Design review of an antibody Fv against CwlK

The Fv covered a largely helical surface near the N-terminus of the target sequence, taken from the peptidoglycan L-alanyl-D-glutamate endopeptidase CwlK, together with several neighbouring loops. Serines, glutamines and histidines lay there among charged side chains and small hydrophobic patches. All structures and binding outcomes here were computed, and none was checked by experiment.

Target sequence: MPQFGTTSQSRLSTCHHDLQVIMEEAVKYCNVDFGIAEGHRSLKLQQQYYREGKSKINGVSQKGKHNLIPSMAADIYLWINNKASWNAETLTYVAGFIEATARQLYRNGVIKHLIRWGGNWDKDGEILSDQTFDDRPHFELYLP

Starting design: VH: QITLKESGPTLVKPTQTLTLTCTVSGFSLRYFPVHWIRQPPGKALEWLGVIFLNGGTAYNAAFMSRLTITKDNSKNQVVLTMNNMDPVDTATYYCARTTPDNEFFAYWGQGTLVTVSS VL: DIQMTQSPSSLSASVGDRVTITCKASQDIYGFLAWYQQKPGKAPKLLIYDATNLETGVPDRFSGSGYGTDFTFTISSLQPEDIATYFCQQKEGAKYTFGQGTKLEIK

Predicted structure:
Amino acid sequence: MPQFGTTSQSRLSTCHHDLQVIMEEAVKYCNVDFGIAEGHRSLKLQQQYYREGKSKINGVSQKGKHNLIPSMAADIYLWINNKASWNAETLTYVAGFIEATARQLYRNGVIKHLIRWGGNWDKDGEILSDQTFDDRPHFELYLP
Amino acid sequence: QITLKESGPTLVKPTQTLTLTCTVSGFSLRYFPVHWIRQPPGKALEWLGVIFLNGGTAYNAAFMSRLTITKDNSKNQVVLTMNNMDPVDTATYYCARTTPDNEFFAYWGQGTLVTVSS
Amino acid sequence: DIQMTQSPSSLSASVGDRVTITCKASQDIYGFLAWYQQKPGKAPKLLIYDATNLETGVPDRFSGSGYGTDFTFTISSLQPEDIATYFCQQKEGAKYTFGQGTKLEIK
Repeated sequence: MPQFGTTSQSRLSTCHHDLQVIMEEAVKYCNVDFGIAEGHRSLKLQQQYYREGKSKINGVSQKGKHNLIPSMAADIYLWINNKASWNAETLTYVAGFIEATARQLYRNGVIKHLIRWGGNWDKDGEILSDQTFDDRPHFELYLP
Repeated sequence: QITLKESGPTLVKPTQTLTLTCTVSGFSLRYFPVHWIRQPPGKALEWLGVIFLNGGTAYNAAFMSRLTITKDNSKNQVVLTMNNMDPVDTATYYCARTTPDNEFFAYWGQGTLVTVSS
Repeated sequence: DIQMTQSPSSLSASVGDRVTITCKASQDIYGFLAWYQQKPGKAPKLLIYDATNLETGVPDRFSGSGYGTDFTFTISSLQPEDIATYFCQQKEGAKYTFGQGTKLEIK
């Protein structure tokens, strides 16, 4: 599947241009299809997620990359056998592909940010095994 | 320097198909969407549609049945095709591009006036 | 679809006056709003993006504010070269809607 559908395109359009370029390039060439589950997240929704235990960011004194305008973060979902999936191993594979795509675009001068994956917050190549909070669908921009 | 320039016919008869070409310079169509916007004389701007990096499109619902946007990255061209033109479609047609920092139109072509009349 | 209601439709003011124009969205658009200036026979010029941010090269007498549904555009001290039509624009996902415009004239 070489491109995002209307819903994913709409969500991605709320994100910083570098995120849009990274994700569009990645979905074009990745062997696993994926969509955009969330781009910009309102502070009201962030507070709801915090109350529900879906985020560690309270949306009041703490604000996340999803809450910026434009969003500096995007969450994905996998599209496997015509169904949404959050399979951890497959998300890890796709995350590696997305990170590599971002580095190639950065080296070529196309984008200014690199991307950080929620399953590798310390950026040392180790996949976090502590499941207290594991945000494998989450990707966010940073300046290297 | 980033530029966009519209070209095509300035007079079209009712029911005919309009084809306009936007020629871009100073950036790659591989990495930036291009939009078409029109402005009827004395009236508000109307967003028509966009062609994305990957060649996918989104259109204004009011026009989507007769509107097609295509591109050729190697020629730096984006093409607007609008079927079944009517006198109410008389307008200045623009192509436009956003910046890396936001999704609003910092770069516009000069526009081309298309008159639809018998 | 999101509708943008811009007020006023026209406005006369003197050089040096503070000018205020408003846009109201029919539903929450957060901060995804821009303000443009358009002079007769010319393409629009982007002044303000993401509700509050001044585009490069735009004089600081122009400013924008608002979040959600209610947005304000201000010229702090009107200059003769500011004669134009001003309009807002929102985005909803990949789609855009423009306000109908405010024609600004010098008394």

HC and LC mark the binder's heavy and light chains, and numbering runs sequentially along each chain. At the start, the HC loops lay mainly against target Gln9, His17, Gln20, Val21, Glu24 and Glu25, while the LC loops covered target Ser13, Thr14, His40, Ser42, Ile69 and Pro70. Each step made one change to the parent, meaning the best design up to that point.

Step 1. With HC Tyr31→Phe, predicted binding went down. This CDR-H1 tyrosine had packed against target Val21, Leu105 and Val110, with a backbone hydrogen bond to target His17. The variant could not be placed reliably. Since phenylalanine keeps the ring, the hydroxyl may have mattered, although no contact showed why.

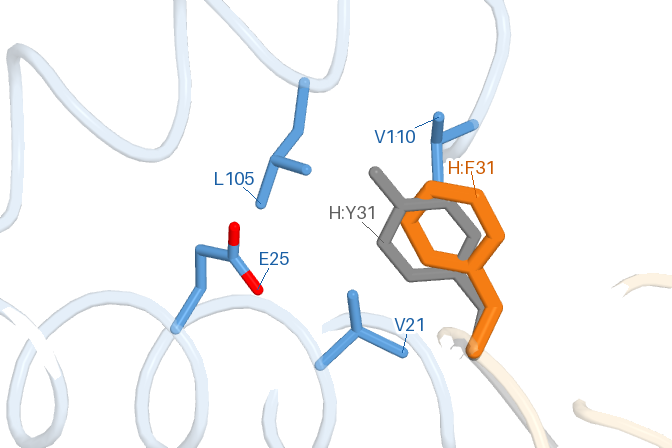
HC Tyr31→Phe overlaid on the parent's pose, with the old side chain gray, the new one orange, and target Val21, Glu25, Leu105 and Val110 blue. These views use one predicted model apiece and draw its polar contacts as dashes; the text counts only contacts that most of the models share.

Step 2. Taken alone, LC Phe32→Lys was predicted to bind less tightly than the parent. The CDR-L1 ring had rested against target Thr14, His40, Ile69 and Pro70, and no dependable pose emerged with lysine. A flexible, charged chain was probably a poor match for this partly hydrophobic patch.

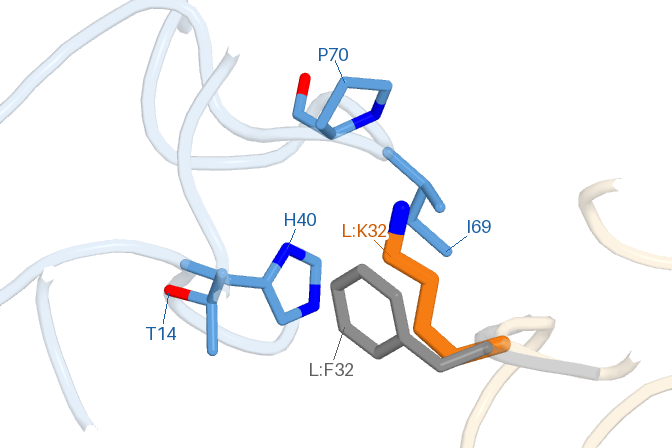
LC Phe32→Lys overlaid on the parent's pose, with target Thr14, His40, Ile69 and Pro70.

Step 3. Predicted affinity for LC Lys91→Arg was compromised. The CDR-L3 lysine had hydrogen-bonded to both the backbone and side chain of target Ser13, whereas the variant's placement was uncertain. Arginine keeps the charge, but its broad guanidinium group may not have fitted where the compact amine did.

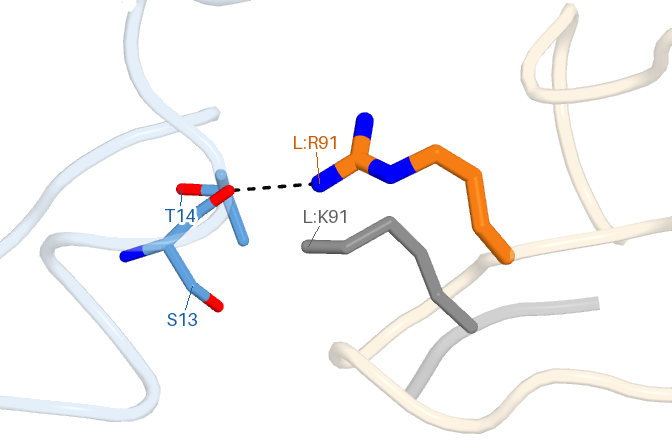
LC Lys91→Arg beside target Ser13 and Thr14.

Step 4. Modelled binding by the HC Glu103→Leu variant trailed that of the parent. The CDR-H3 glutamate had formed a hydrogen bond with target Gln20, which a leucine side chain cannot do. Losing that polar partner may explain why the complex was no longer modelled with confidence.

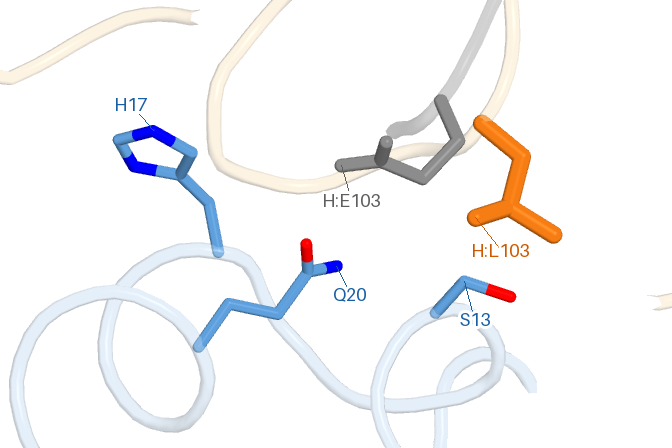
HC Glu103→Leu overlaid on the parent's pose, with target Ser13, His17 and Gln20.

Step 5. With HC Phe32→His, computed binding fell. The CDR-H1 phenylalanine had leaned on target His17, and the variant had no well-defined pose. A smaller, more polar ring presumably offered that histidine a poorer packing surface.

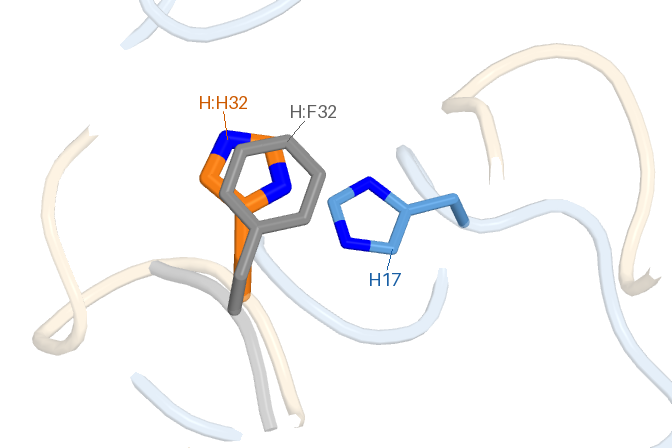
HC Phe32→His beside target His17.

Step 6. On its own, HC Gly56→Ala was expected to loosen binding relative to the parent. This CDR-H2 glycine had no consistent contact with the target, so contacts did not explain the decline or the variant's uncertain pose. The loop may need a backbone shape that glycine adopts more easily.

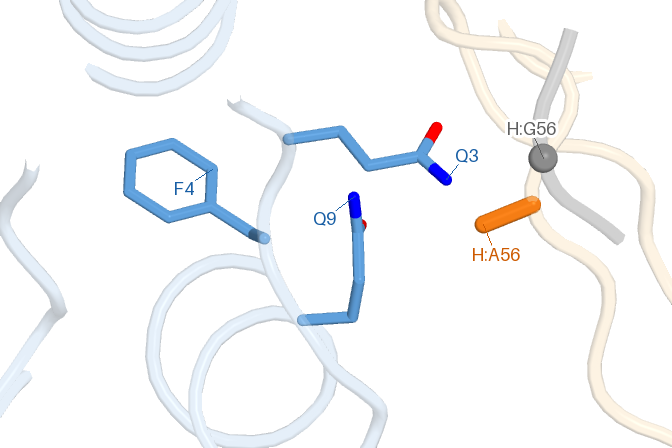
HC Gly56→Ala with target Gln3, Phe4 and Gln9.

Step 7. Computed affinity for HC Tyr31→Leu was reduced. Leucine kept a hydrophobic group at the position that had met target Val21, Leu105 and Val110, yet gave no trustworthy pose. Together with step 1, this suggested that neither hydrophobicity nor a bare ring could replace the whole tyrosine.

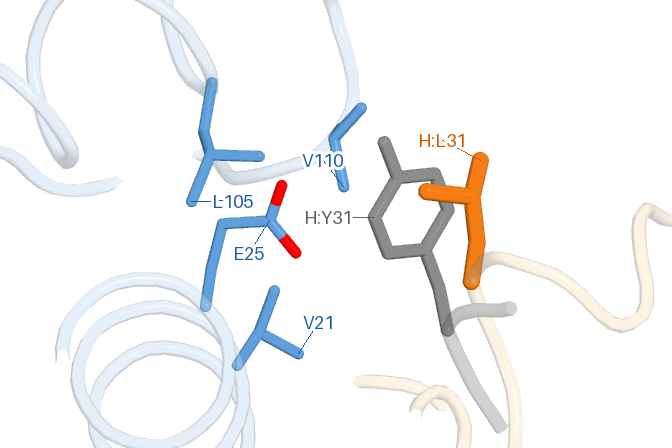
HC Tyr31→Leu with target Val21, Glu25, Leu105 and Val110.

Step 8. Predicted binding by the HC Phe52→Tyr variant fell short of the parent's. The CDR-H2 phenylalanine had packed against target Gln9, and with tyrosine the binding arrangement became unclear. The added hydroxyl may have been crowded, or buried without a partner.

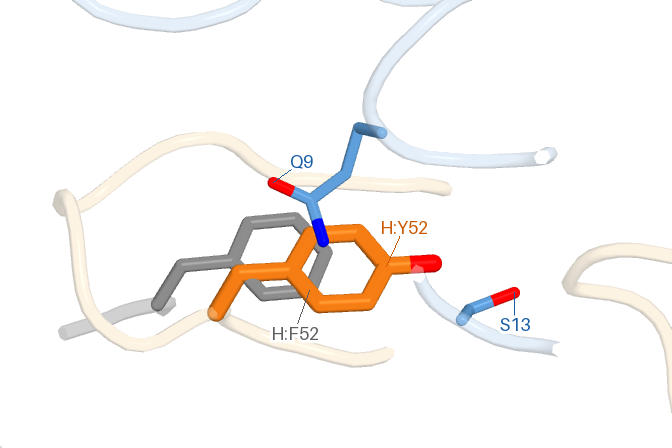
HC Phe52→Tyr beside target Gln9 and Ser13.

Step 9. With HC Asp101→Leu, modelled binding declined. The CDR-H3 aspartate had only grazed target Pro70, too little to explain why the variant lacked a reliable pose. It may have supported the loop's shape or suited a solvent-exposed position better than leucine.

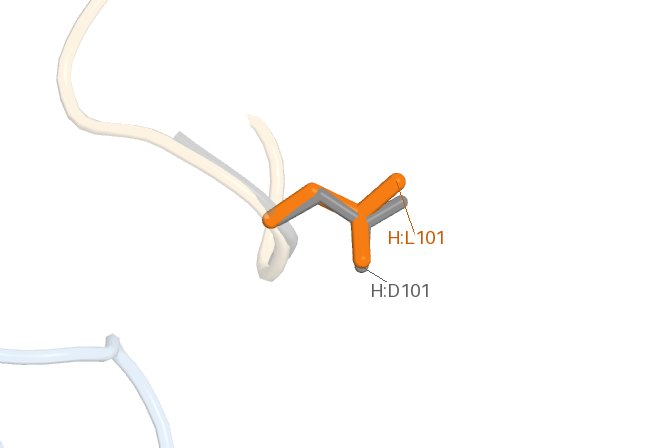
HC Asp101→Leu, with no target residue near enough to be drawn.

Step 10. Taken alone, the LC Phe32→Leu variant was predicted to hold the target less tightly than the parent. No convincing pose replaced the ring's packing against target Thr14, His40, Ile69 and Pro70. Leucine is hydrophobic but smaller and branched, which suggested that size or flatness mattered here.

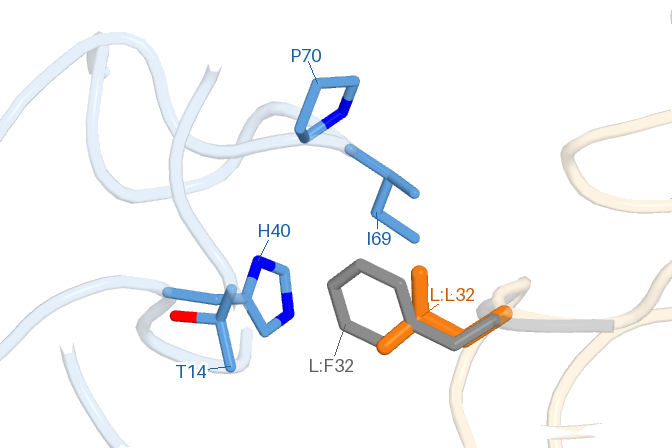
LC Phe32→Leu overlaid on the parent's pose, with target Thr14, His40, Ile69 and Pro70.

Step 11. Expected affinity for HC Phe32→Pro was weakened. The aromatic surface that had met target His17 was gone, and the variant could not be positioned with confidence. Proline may also have distorted CDR-H1, though this result and step 5 both pointed to a preference for a nonpolar aromatic ring.

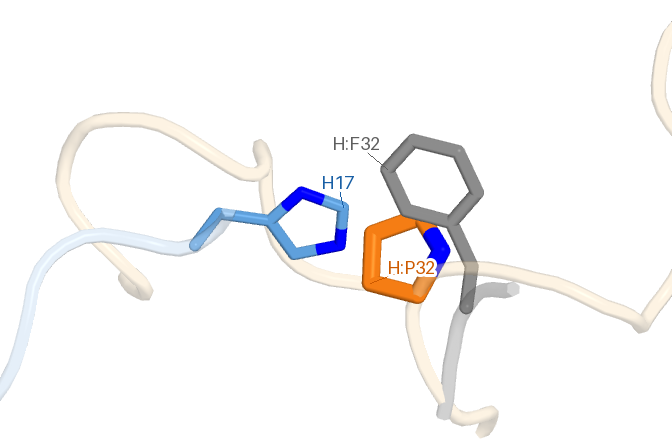
HC Phe32→Pro overlaid on the parent's pose, with target His17.

Step 12. Computed binding by the LC Phe32→Gln variant lagged behind that of the parent, which was still the starting design. A flexible amide replaced the ring against target Thr14, His40, Ile69 and Pro70, leaving the pose in doubt. Like lysine and leucine, glutamine probably supplied too little flat surface.

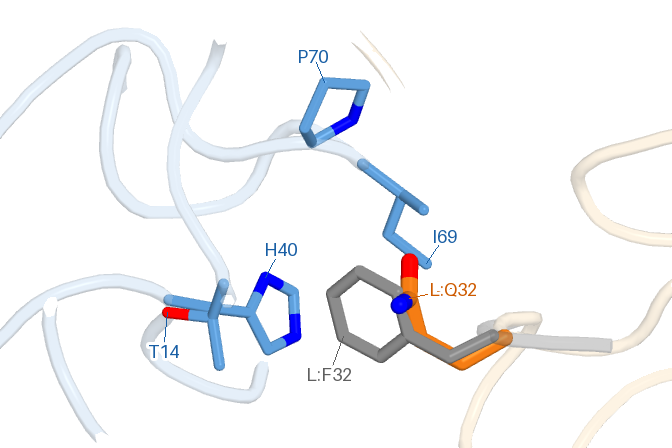
LC Phe32→Gln overlaid on the parent's pose, with target Thr14, His40, Ile69 and Pro70.

Step 13. With LC Phe32→Trp, predicted binding went up by a large margin, and this variant became the parent. Tryptophan packed against target Thr14, His40, Ile69 and Pro70, just as phenylalanine had. The larger indole probably covered the same patch more fully, a reading consistent with the losses from the nonaromatic replacements.

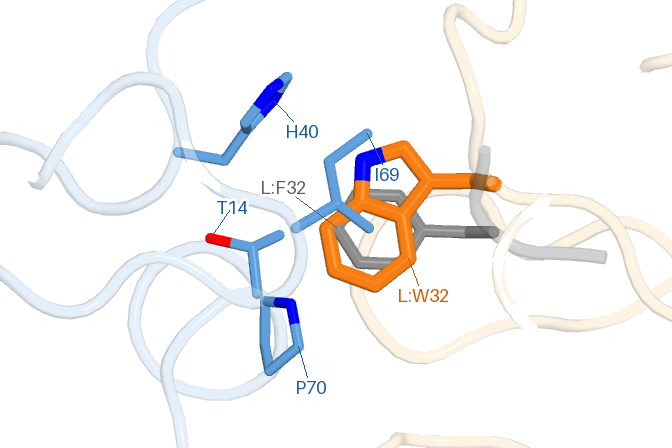
LC Phe32→Trp with target Thr14, His40, Ile69 and Pro70.

Step 14. As a single change to the new parent, HC Asn54→Ser was predicted to leave binding about as tight, and it was not kept. In this parent the CDR-H2 asparagine touched target Gln3 and Glu24 and hydrogen-bonded to the latter. Serine retained only the contact with target Gln3, suggesting that the hydrogen bond contributed little overall.

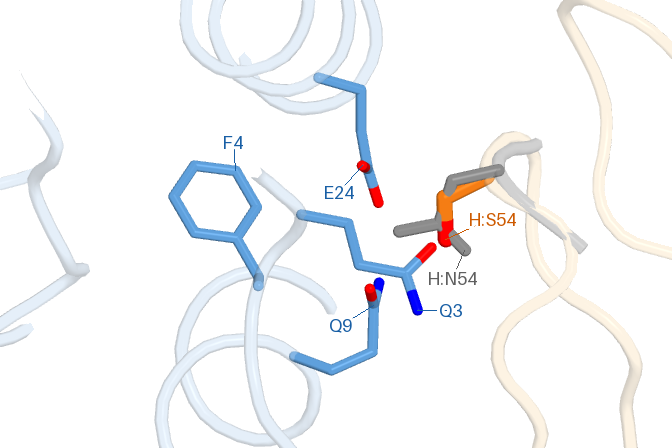
HC Asn54→Ser with target Gln3, Phe4, Gln9 and Glu24.

Step 15. Predicted affinity for LC Tyr30→Asp was improved, and the change joined LC Trp32 in the parent. This CDR-L1 aspartate lay against target His40 and Ser42, as tyrosine had. Elsewhere, framework residue LC Tyr67 gained packing against target Leu43, and LC Ala94 gained a backbone hydrogen bond to target Ser10. The shorter side chain may have let the light chain settle closer, and its carboxylate may have suited the neighbouring histidine and serine.

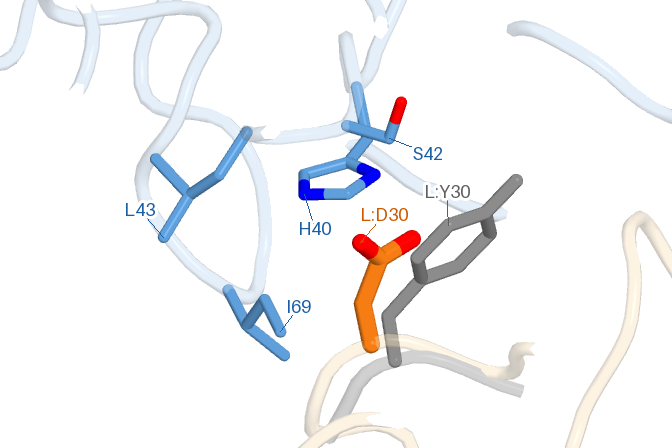
LC Tyr30→Asp with target His40, Ser42, Leu43 and Ile69.

Step 16. Modelled binding by the HC Asn54→Ser variant, now made with LC Asp30 present, resembled that of the parent. Serine again kept the contact with target Gln3 and gave up the packing and hydrogen bond with target Glu24. The light-chain change had apparently left this position tolerant of serine, and asparagine stayed.

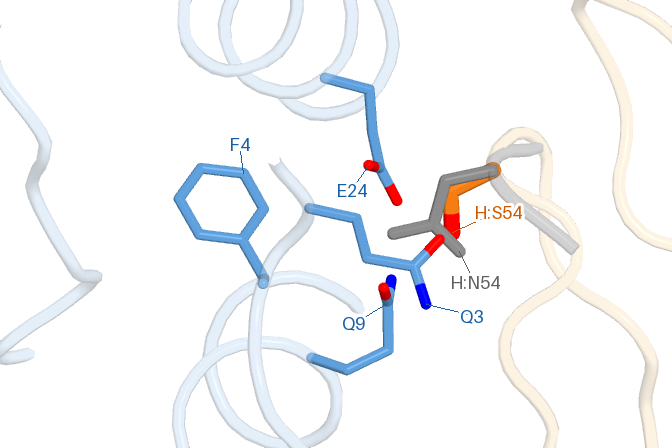
HC Asn54→Ser shown with target Gln3, Phe4, Gln9 and Glu24.

Step 17. With HC Asn54→Tyr, computed binding stayed about level, and the parent was retained. Tyrosine lost the contact with target Gln3, packed against target Glu24 and Lys28, and hydrogen-bonded to target Glu25 in place of Glu24. HC Arg30 also no longer sat close to the like charge of target Lys28. These gains and losses may have cancelled, or each may have mattered little.

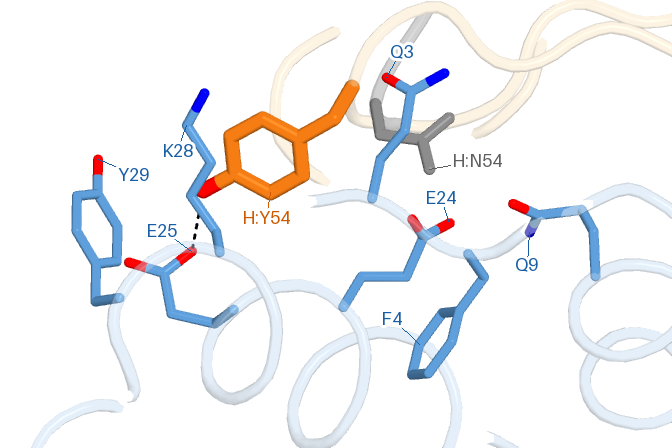
HC Asn54→Tyr with target Gln3, Phe4, Gln9, Glu24, Glu25, Lys28 and Tyr29.

The best design in the series was that of step 15, carrying LC Tyr30→Asp/Phe32→Trp. It was predicted to bind far better than the start, and its interface was modelled with confidence.

Final design: VH: QITLKESGPTLVKPTQTLTLTCTVSGFSLRYFPVHWIRQPPGKALEWLGVIFLNGGTAYNAAFMSRLTITKDNSKNQVVLTMNNMDPVDTATYYCARTTPDNEFFAYWGQGTLVTVSS VL: DIQMTQSPSSLSASVGDRVTITCKASQDIDGWLAWYQQKPGKAPKLLIYDATNLETGVPDRFSGSGYGTDFTFTISSLQPEDIATYFCQQKEGAKYTFGQGTKLEIK

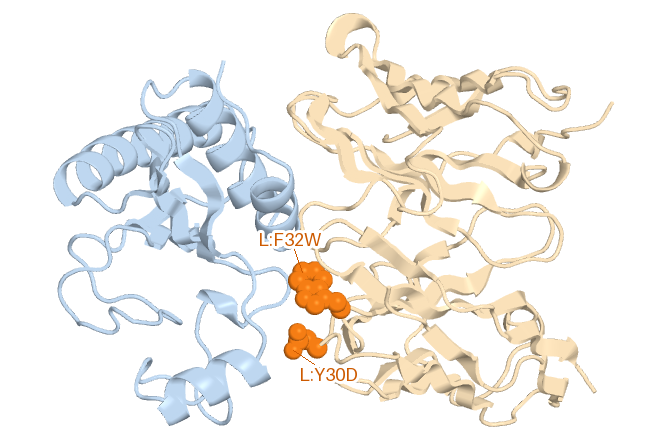
The whole final complex, with the target pale blue, the binder pale orange, and the side chains changed by LC Tyr30→Asp/Phe32→Trp as orange spheres.

On the light chain, the predictions favored a large aromatic side chain at LC 32 over target Thr14, His40, Ile69 and Pro70. Tryptophan ranked highest, and in the final model it also hydrogen-bonded to target His40. Beside it, a short aspartate at LC 30 was preferred to tyrosine. Target Ser13 was met by LC Lys91 and by backbone hydrogen bonds involving LC Gly93 and Ala94.

On the heavy chain, they favored HC Tyr31 against target Val21 and Val110, HC Phe32 against target His17, HC Phe52 against target Gln9, and HC Glu103 as a hydrogen-bond partner for target Gln20. The salt bridge from HC Arg30 to target Glu25 and the packing of HC Leu53 against target Val21 and Glu24 persisted, but neither position was varied. HC 54 accepted asparagine, serine or tyrosine about equally.

The predictions argued against nonaromatic residues at LC 32, and against even conservative replacements at HC 31, HC 32, HC 52 and LC 91. They also favored keeping HC Gly56 and HC Asp101, where having little contact with the target did not make a residue free to change.